The target was holo-[acyl-carrier-protein] synthase from the PVC group, possibly a single domain of it, and the binder was a 117-residue nanobody. The site was a largely helical surface of aromatic and aliphatic side chains mixed with charged ones, mostly basic.

Target sequence: MKGRGIRGIGIDLVENDRMEAVIERWGARFKDKVFSPAEQAYCDSKGFPAQHYAGRFAIKEAVTKALGTGMGPLVAWRDIEVERDENTGAPSVRLSPRVRRMIGSGEILVSLSHTRRYAVAQALWIAPASRQRGGSRN

Starting nanobody: QVQLAESGGGLVQPGGSLRLSCSASGGTGPILELGWYRQAPGKQRELVASIDGLDDDDTNYADSVKGRFTISRDNVEKRVYLEMNNLKPEDTAVYYCNAETIIGGYWGQGTQVTVSS

In silico complex, binder last:
């Protein structure tokens, strides 16, 4: 009998001011490459959009590190969509079909924190749950 | 961590041609701009050519290489190239690949280009 194992972990740190500068210089060309329309609509609705863009970027990077792929031919920026729980505000990710196939019934868990200067994200790749027999104790 | 690897340098006669290649690997983030710089002995590193890393292929060239050098990129292979034609002794330098990303700029270790009769 085995519980759920961790298959990978990733962490990423992004400077909010660097994100702001990149958005100012490259504009929609950068945003469209990395972020979905829904992600952009969310970030652009905020008082400091760059902080929210930095958070989503950090999550995407952390996820690819947890998968062990980095961004590239296996996992592209748009394969990872950052969502927010309407009730709690907690971040989660929705994976494209091809990335979902890579992990099967496994899960990607994410967490985000930020200051005025930085966004930091963590990602965990969790193995599929082991089947539990009936009658196991709690 | 971005890693850049250059290839294609060497010794060539004046008027000759070389093709430099640079590949990017690792966690690059979106590459915002790719470029080639060079540094001759005793001189500061200078821009040779750059190309937009996003879907708009705007290029920029140093005046000393316009009409002789061509930068290009392959989005599928994540490579950037420098075609160098009509090479002159003044083009002798170590050539460096550069990538600008969201988290900063990255440099390769360089490849030597020597133009000598």
């Amino acid at each position: 009998m085995k519980g759920r194992g961790i298959r990978g972990i990733g962490i990423d740190l992004v400077e909010n001011d660097r994100m702001e500068a990149v958005i100012e210089r490259w504009g929609a060309r950068f945003k469209d490459k990395v972020f979905s329309p829904a992600e952009q609509a969310y970030c652009d609705s905020k008082g400091f959009p760059a902080q929210h863009y930095a958070g989503r970027f950090a999550i995407k990077e952390a996820v690819t590190k947890a998968l062990g792929t980095g961004m590239g031919p296996l996992v592209a920026w748009r394969d990872i969509e950052v969502e927010r729980d309407e009730n709690t505000g907690a971040p989660s990710v929705r994976l494209s079909p091809r990335v979902r196939r890579m992990i099967g019934s496994g899960e990607i868990l994410v967490s985000l924190s930020h200051t005025r200067r930085y966004a930091v994200a963590q990602a965990l790749w969790i193995a599929p749950a082991s089947r539990q027999r009936g009658g196991s104790r709690n | 961590q971005v890693q850049l690897a250059e290839s294609g340098g060497g010794l060539v006669q004046p008027g000759g041609s070389l093709r430099l290649s640079c590949s990017a690997s690792g966690g690059t983030g979106p590459i915002l701009e790719l470029g080639w710089y060079r540094q001759a002995p005793g001189k500061q590193r200078e821009l040779v050519a750059s190309i937009d890393g996003l879907d708009d292929d705007d290029t920029n060239y140093a005046d000393s290489v316009k009409g002789r050098f061509t930068i290009s990129r392959d989005n599928v292979e994540k490579r950037v190239y420098l075609e160098m034609n009509n090479l002159k002794p003044e083009d002798t330098a170590v050539y460096y690949c550069n990538a600008e990303t969201i988290i900063g700029g990255y440099w390769g270790q360089g490849t030597q280009v020597t133009v000598s009769s």

Initially, binder P30, L32, L54 and I102 covered a hydrophobic patch around target V22, W26, F30, F57 and W77, while acidic binder residues paired with target R18, R25 and R29. Numbering runs sequentially along each chain, without an antibody scheme. All structures and changes in binding were computed, not measured.

## Candidate 1: G29->L, I102->Y

With G29->L and I102->Y, predicted binding deteriorated, and the starting design remained the parent. Binder G29 had only grazed target E61 and W77, whereas I102 had rested against target M19, V22 and F57. The variant could not be placed reliably, and neither enlargement could be blamed alone.

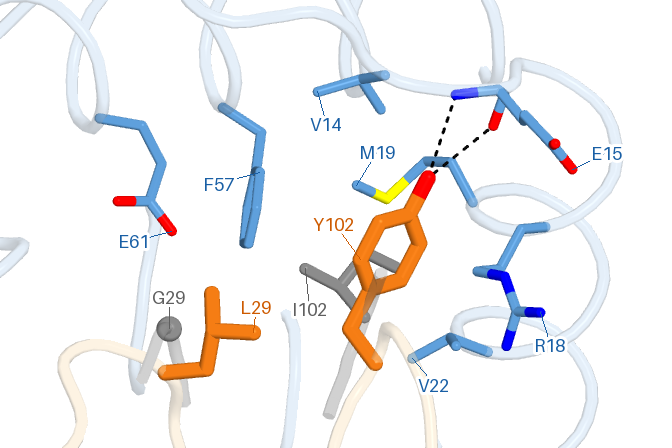
I102->Y and G29->L near target M19, F57 and E61, with old side chains gray, new ones orange and target residues blue. These views use one predicted model apiece and draw its polar contacts as dashes; the description keeps to bonds found in a majority of the models.

## Candidate 2: L32->V, I102->R, G104->M

The binder was altered by L32->V, I102->R and G104->M, and its modelled grip loosened. Binder L32 had lain against target V22, W26 and F30, while G104 had brushed target R18. No dependable structure emerged, though shortening L32 or charging position 102 might have cost hydrophobic packing.

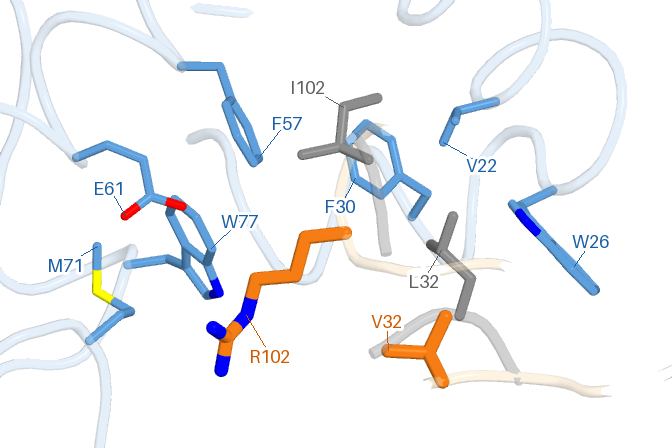
I102->R and L32->V beside target V22, W26, F30 and F57.

## Candidate 3: L54->V

Carrying L54->V, the binder was predicted to underperform the parent. The CDR2 leucine had touched target W26, R29 and F30. Valine may have been too short to reach them, but its placement was uncertain.

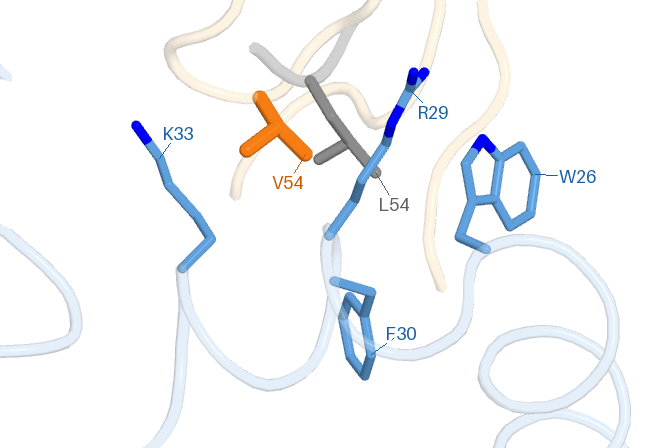
L54->V beside target W26, R29, F30 and K33.

## Candidate 4: P30->F

The computed verdict on P30->F was beneficial, and this became the parent. In CDR1, proline had contacted target V34 and W77; phenylalanine kept both and added target F30, K33 and F57, probably filling the aromatic patch more fully. Binder I102 also reached target F30, although binder L32 lost its backbone hydrogen bond to target W26.

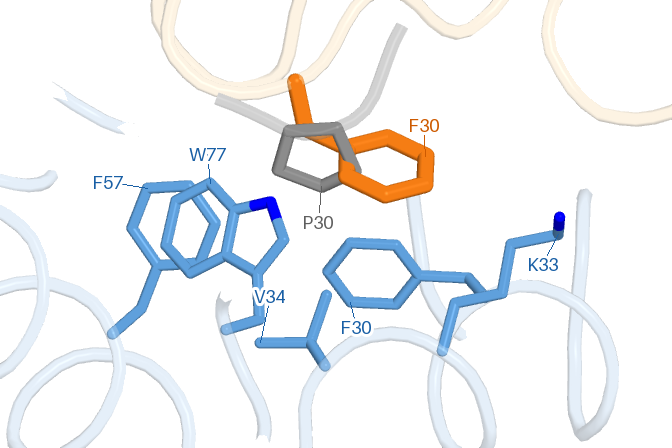
Binder P30->F among target F30, K33, V34, F57 and W77.

## Candidate 5: I102->V

I102->V made predicted binding stronger and was carried forward. This CDR3 residue kept its backbone hydrogen bond to target R18 and its packing against target F30 and F57, but withdrew from M19 and V22. A gain despite less contact suggested that isoleucine had been crowded.

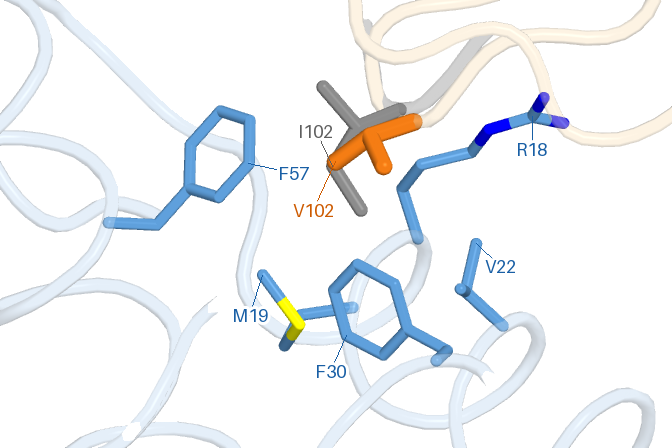
I102->V near target R18, M19, V22, F30 and F57.

## Candidate 6: D55->E

For the D55->E variant, predicted binding stayed about the same, so the parent stood. Aspartate had skimmed target R29, while the longer glutamate lay against target K33 and formed a salt bridge with it. Competition from water may have left that pairing worth little.

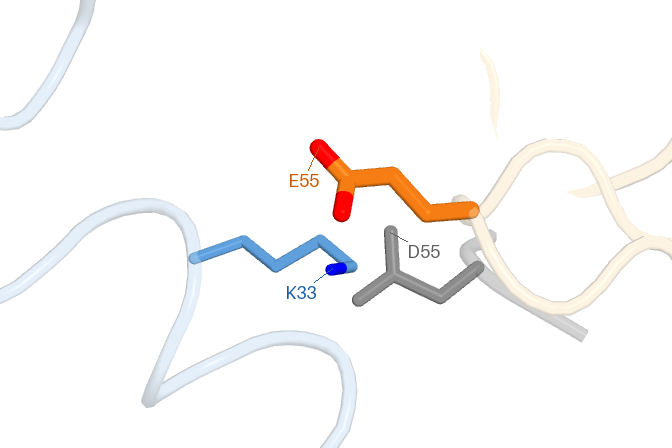
D55->E beside target K33.

## Candidate 7: V102->L

The binder received V102->L, which loosened its predicted hold. Leucine retained valine's contacts and regained target M19 and V22. Both leucine and isoleucine had now trailed valine, suggesting that this space suited a smaller side chain.

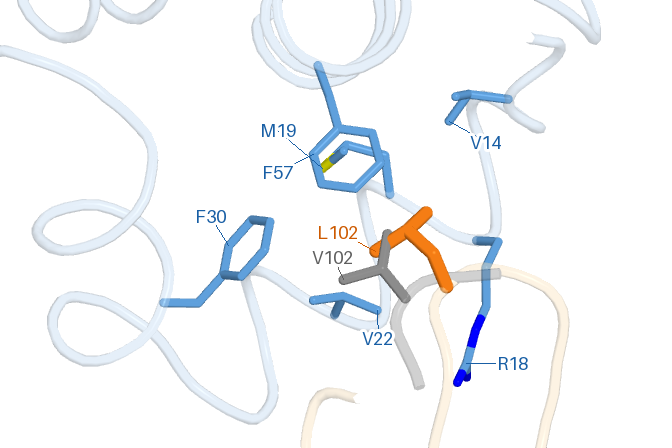
V102->L among target M19, V22, F30 and F57.

## Candidate 8: L32->F

With L32->F, the binder fell far short of the parent in modelled binding. Both side chains met target V22, W26 and F30, so the contacts did not explain the loss. The rigid ring may have fitted poorly there.

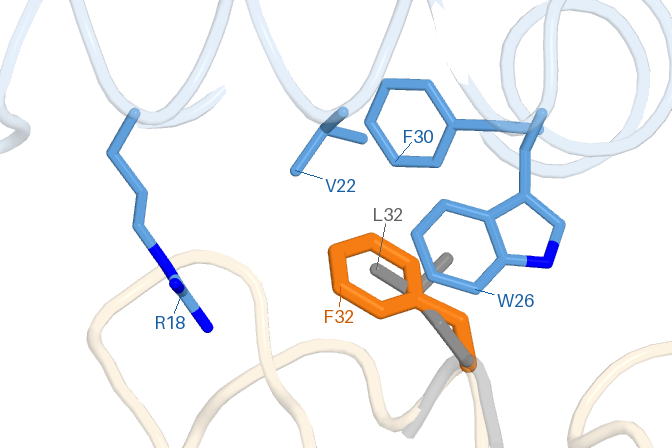
L32->F against target V22, W26 and F30.

## Candidate 9: E33->P

E33->P was computed to be severely detrimental. Binder E33 had formed a salt bridge with target R25, and the variant gave no trustworthy structure. Proline both removes the charge and constrains the backbone, and either could have mattered.

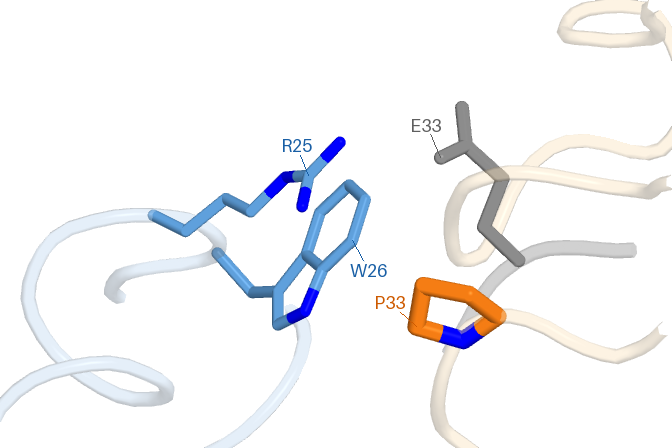
E33->P near target R25 and W26.

## Candidate 10: E100->Y, I103->T

Together, E100->Y and I103->T strengthened predicted binding, and both entered the parent. Binder position 100 exchanged a salt bridge with target R18 for packing against R18 and W26, both suitable partners for an aromatic ring. Binder position 103 stayed peripheral, and V102 regained target V22. This comparison alone could not divide the credit.

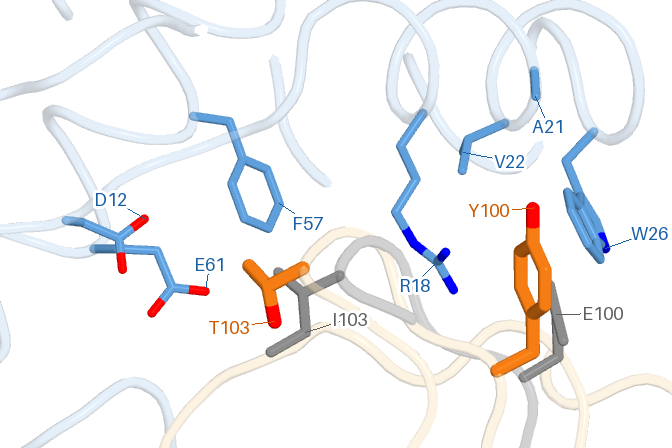
E100->Y and I103->T near target D12, R18, W26 and F57.

## Candidate 11: T28->Y

Binding of the T28->Y variant was expected to be essentially unchanged, and threonine stayed. Packing shifted from target E61 to K65, apparently trading one contact for another of similar worth.

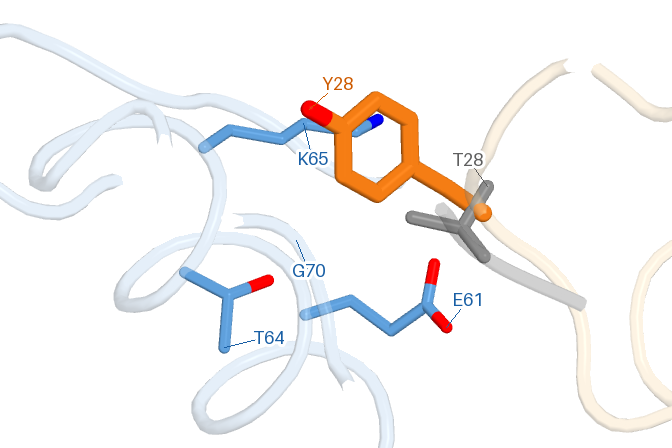
T28->Y near target E61 and K65.

## Candidate 12: L54->I

The substitution L54->I left the modelled grip much as it was and was not retained. Leucine now contacted target W26, R29 and K33, to which isoleucine added target F30. Given the earlier loss with valine, size seemed to matter more than branching.

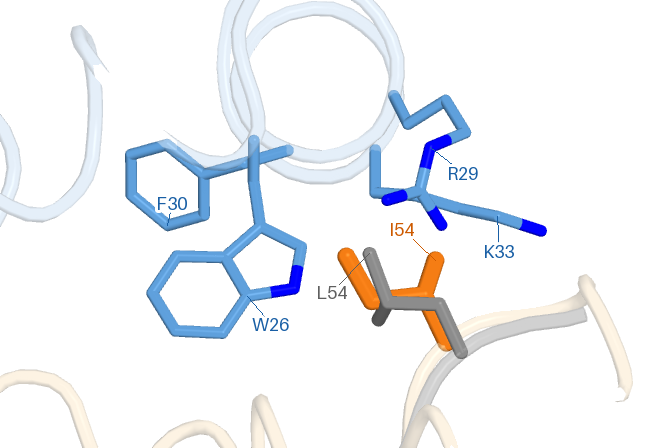
L54->I against target W26, R29, F30 and K33.

## Candidate 13: G27->L, L54->D, D55->S

Bearing G27->L, L54->D and D55->S, the binder was predicted to perform far below the parent. Binder position 27 made no lasting contact in either form. D54 kept target K33 but lost W26 and R29, and S55 gave up the salt bridge that D55 by then made with target K33. Binder D52 paired with that lysine instead, while binder V102 left target V22. Lost hydrophobic packing at 54 was a plausible cause, though not isolated.

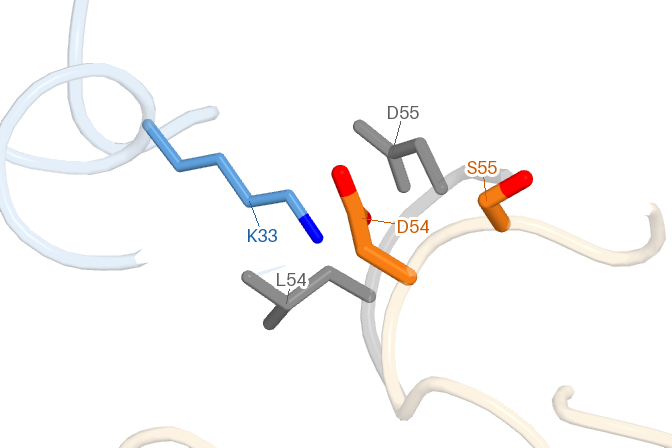
L54->D and D55->S beside target K33, with the old binder laid onto the new pose.

## Candidate 14: T103->I

The reversion T103->I was predicted to be inconsequential, so threonine remained. Threonine had lightly touched target D12, R18 and F57, and isoleucine just as lightly touched L13, V14, R18 and F57. This pointed to E100->Y as the source of candidate 10's gain.

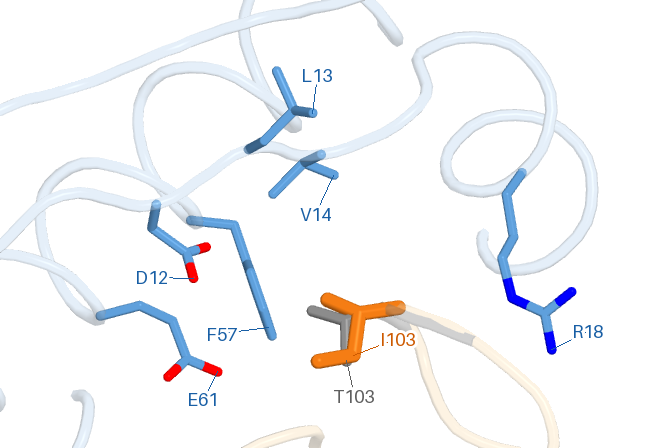
T103->I near target D12, L13, V14, R18 and F57.

## Candidate 15: G53->V, D56->P, G105->D

G53->V, D56->P and G105->D made computed binding stronger, and all three passed into the parent. Binder D105 formed a salt bridge with target R18, which glycine had scarcely reached. Neither V53 nor P56 steadily engaged the target. The new charge pair was the most visible explanation, but changes in CDR2 shape could also have contributed.

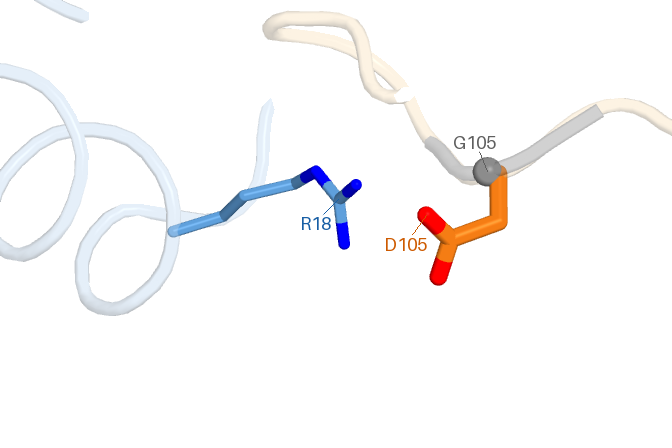
G105->D beside target R18.

## Candidate 16: T28->Q

With T28->Q, predicted binding held roughly steady, and the parent was kept. Threonine's packing against target E61 gave way to glancing contacts with E61, T64, G70 and M71, again suggesting a tolerant position.

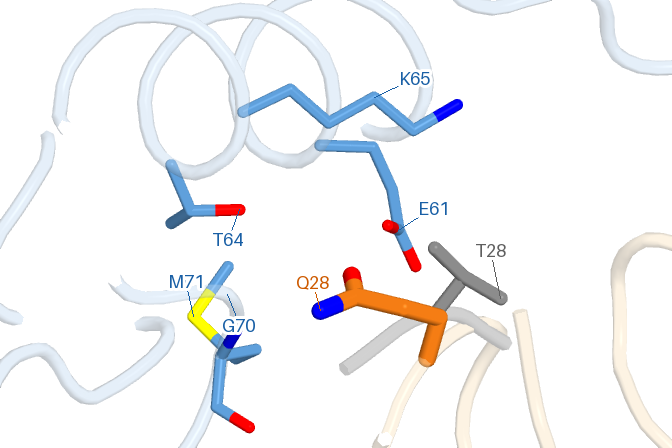
T28->Q near target E61, T64, G70 and M71.

## Candidate 17: G29->T

The binder was changed by G29->T, which left its expected grip about the same and was not adopted. The backbone hydrogen bond to target E61 survived, as suits an interaction needing no particular side chain. Elsewhere, binder T28 gained contact with target G70, and binder V102 lost its backbone hydrogen bond to target R18.

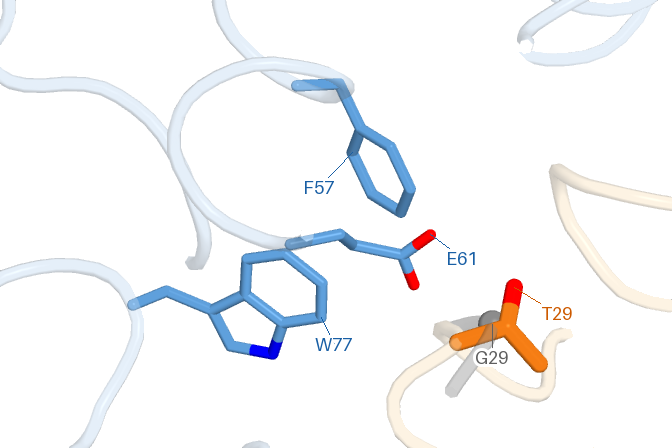
G29->T near target F57, E61 and W77.

## Candidate 18: L54->F, Y100->R, V102->T

The binder carrying L54->F, Y100->R and V102->T trailed the parent in predicted binding. Binder F54 and T102 preserved their predecessors' contacts, but R100 lost tyrosine's packing against target R18 and W26 and brought positive charge near target R25. Repulsion was plausible, although bulk at 54 or a hydroxyl among hydrophobic neighbours at 102 could have shared the blame.

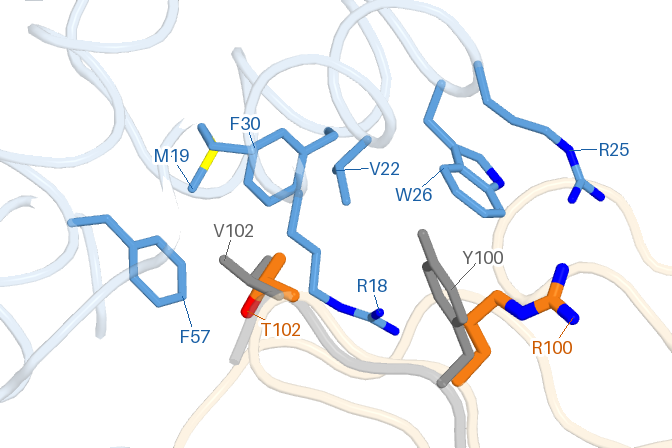
V102->T and Y100->R near target R18, V22, R25 and W26.

## The resulting design and its interface

Candidate 15 was the best overall, with predicted binding far better than the start. It carried P30->F, G53->V, D56->P, E100->Y, I102->V, I103->T and G105->D.

Final sequence: QVQLAESGGGLVQPGGSLRLSCSASGGTGFILELGWYRQAPGKQRELVASIDVLDPDDTNYADSVKGRFTISRDNVEKRVYLEMNNLKPEDTAVYYCNAYTVTGDYWGQGTQVTVSS

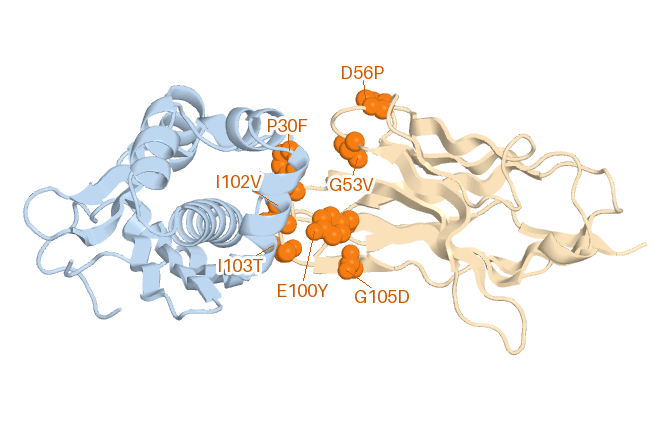
The whole final complex, with the target pale blue, the binder pale orange and side chains differing from the start as orange spheres.

The predictions favored closely sized hydrophobic side chains on the binder. An aromatic ring suited position 30, against target F30, F57 and W77, and position 100, against target R18 and W26. Leucine suited binder position 32, leucine or isoleucine suited 54, and compact valine suited 102.

Around these, the favored design paired binder E33, D52 and D105 with target R25, R29 and R18, respectively. Backbone hydrogen bonds ran from binder G29 to target E61 and from binder T101, V102 and G104 to target R18. Binder positions 28 and 103 tolerated the alternatives tried.

The predictions argued against enlarging binder residues 32 or 102, shortening 54, or placing proline at 33. Less certainly, because other substitutions came with them, they also argued against aspartate at 54 and arginine at 100 or 102.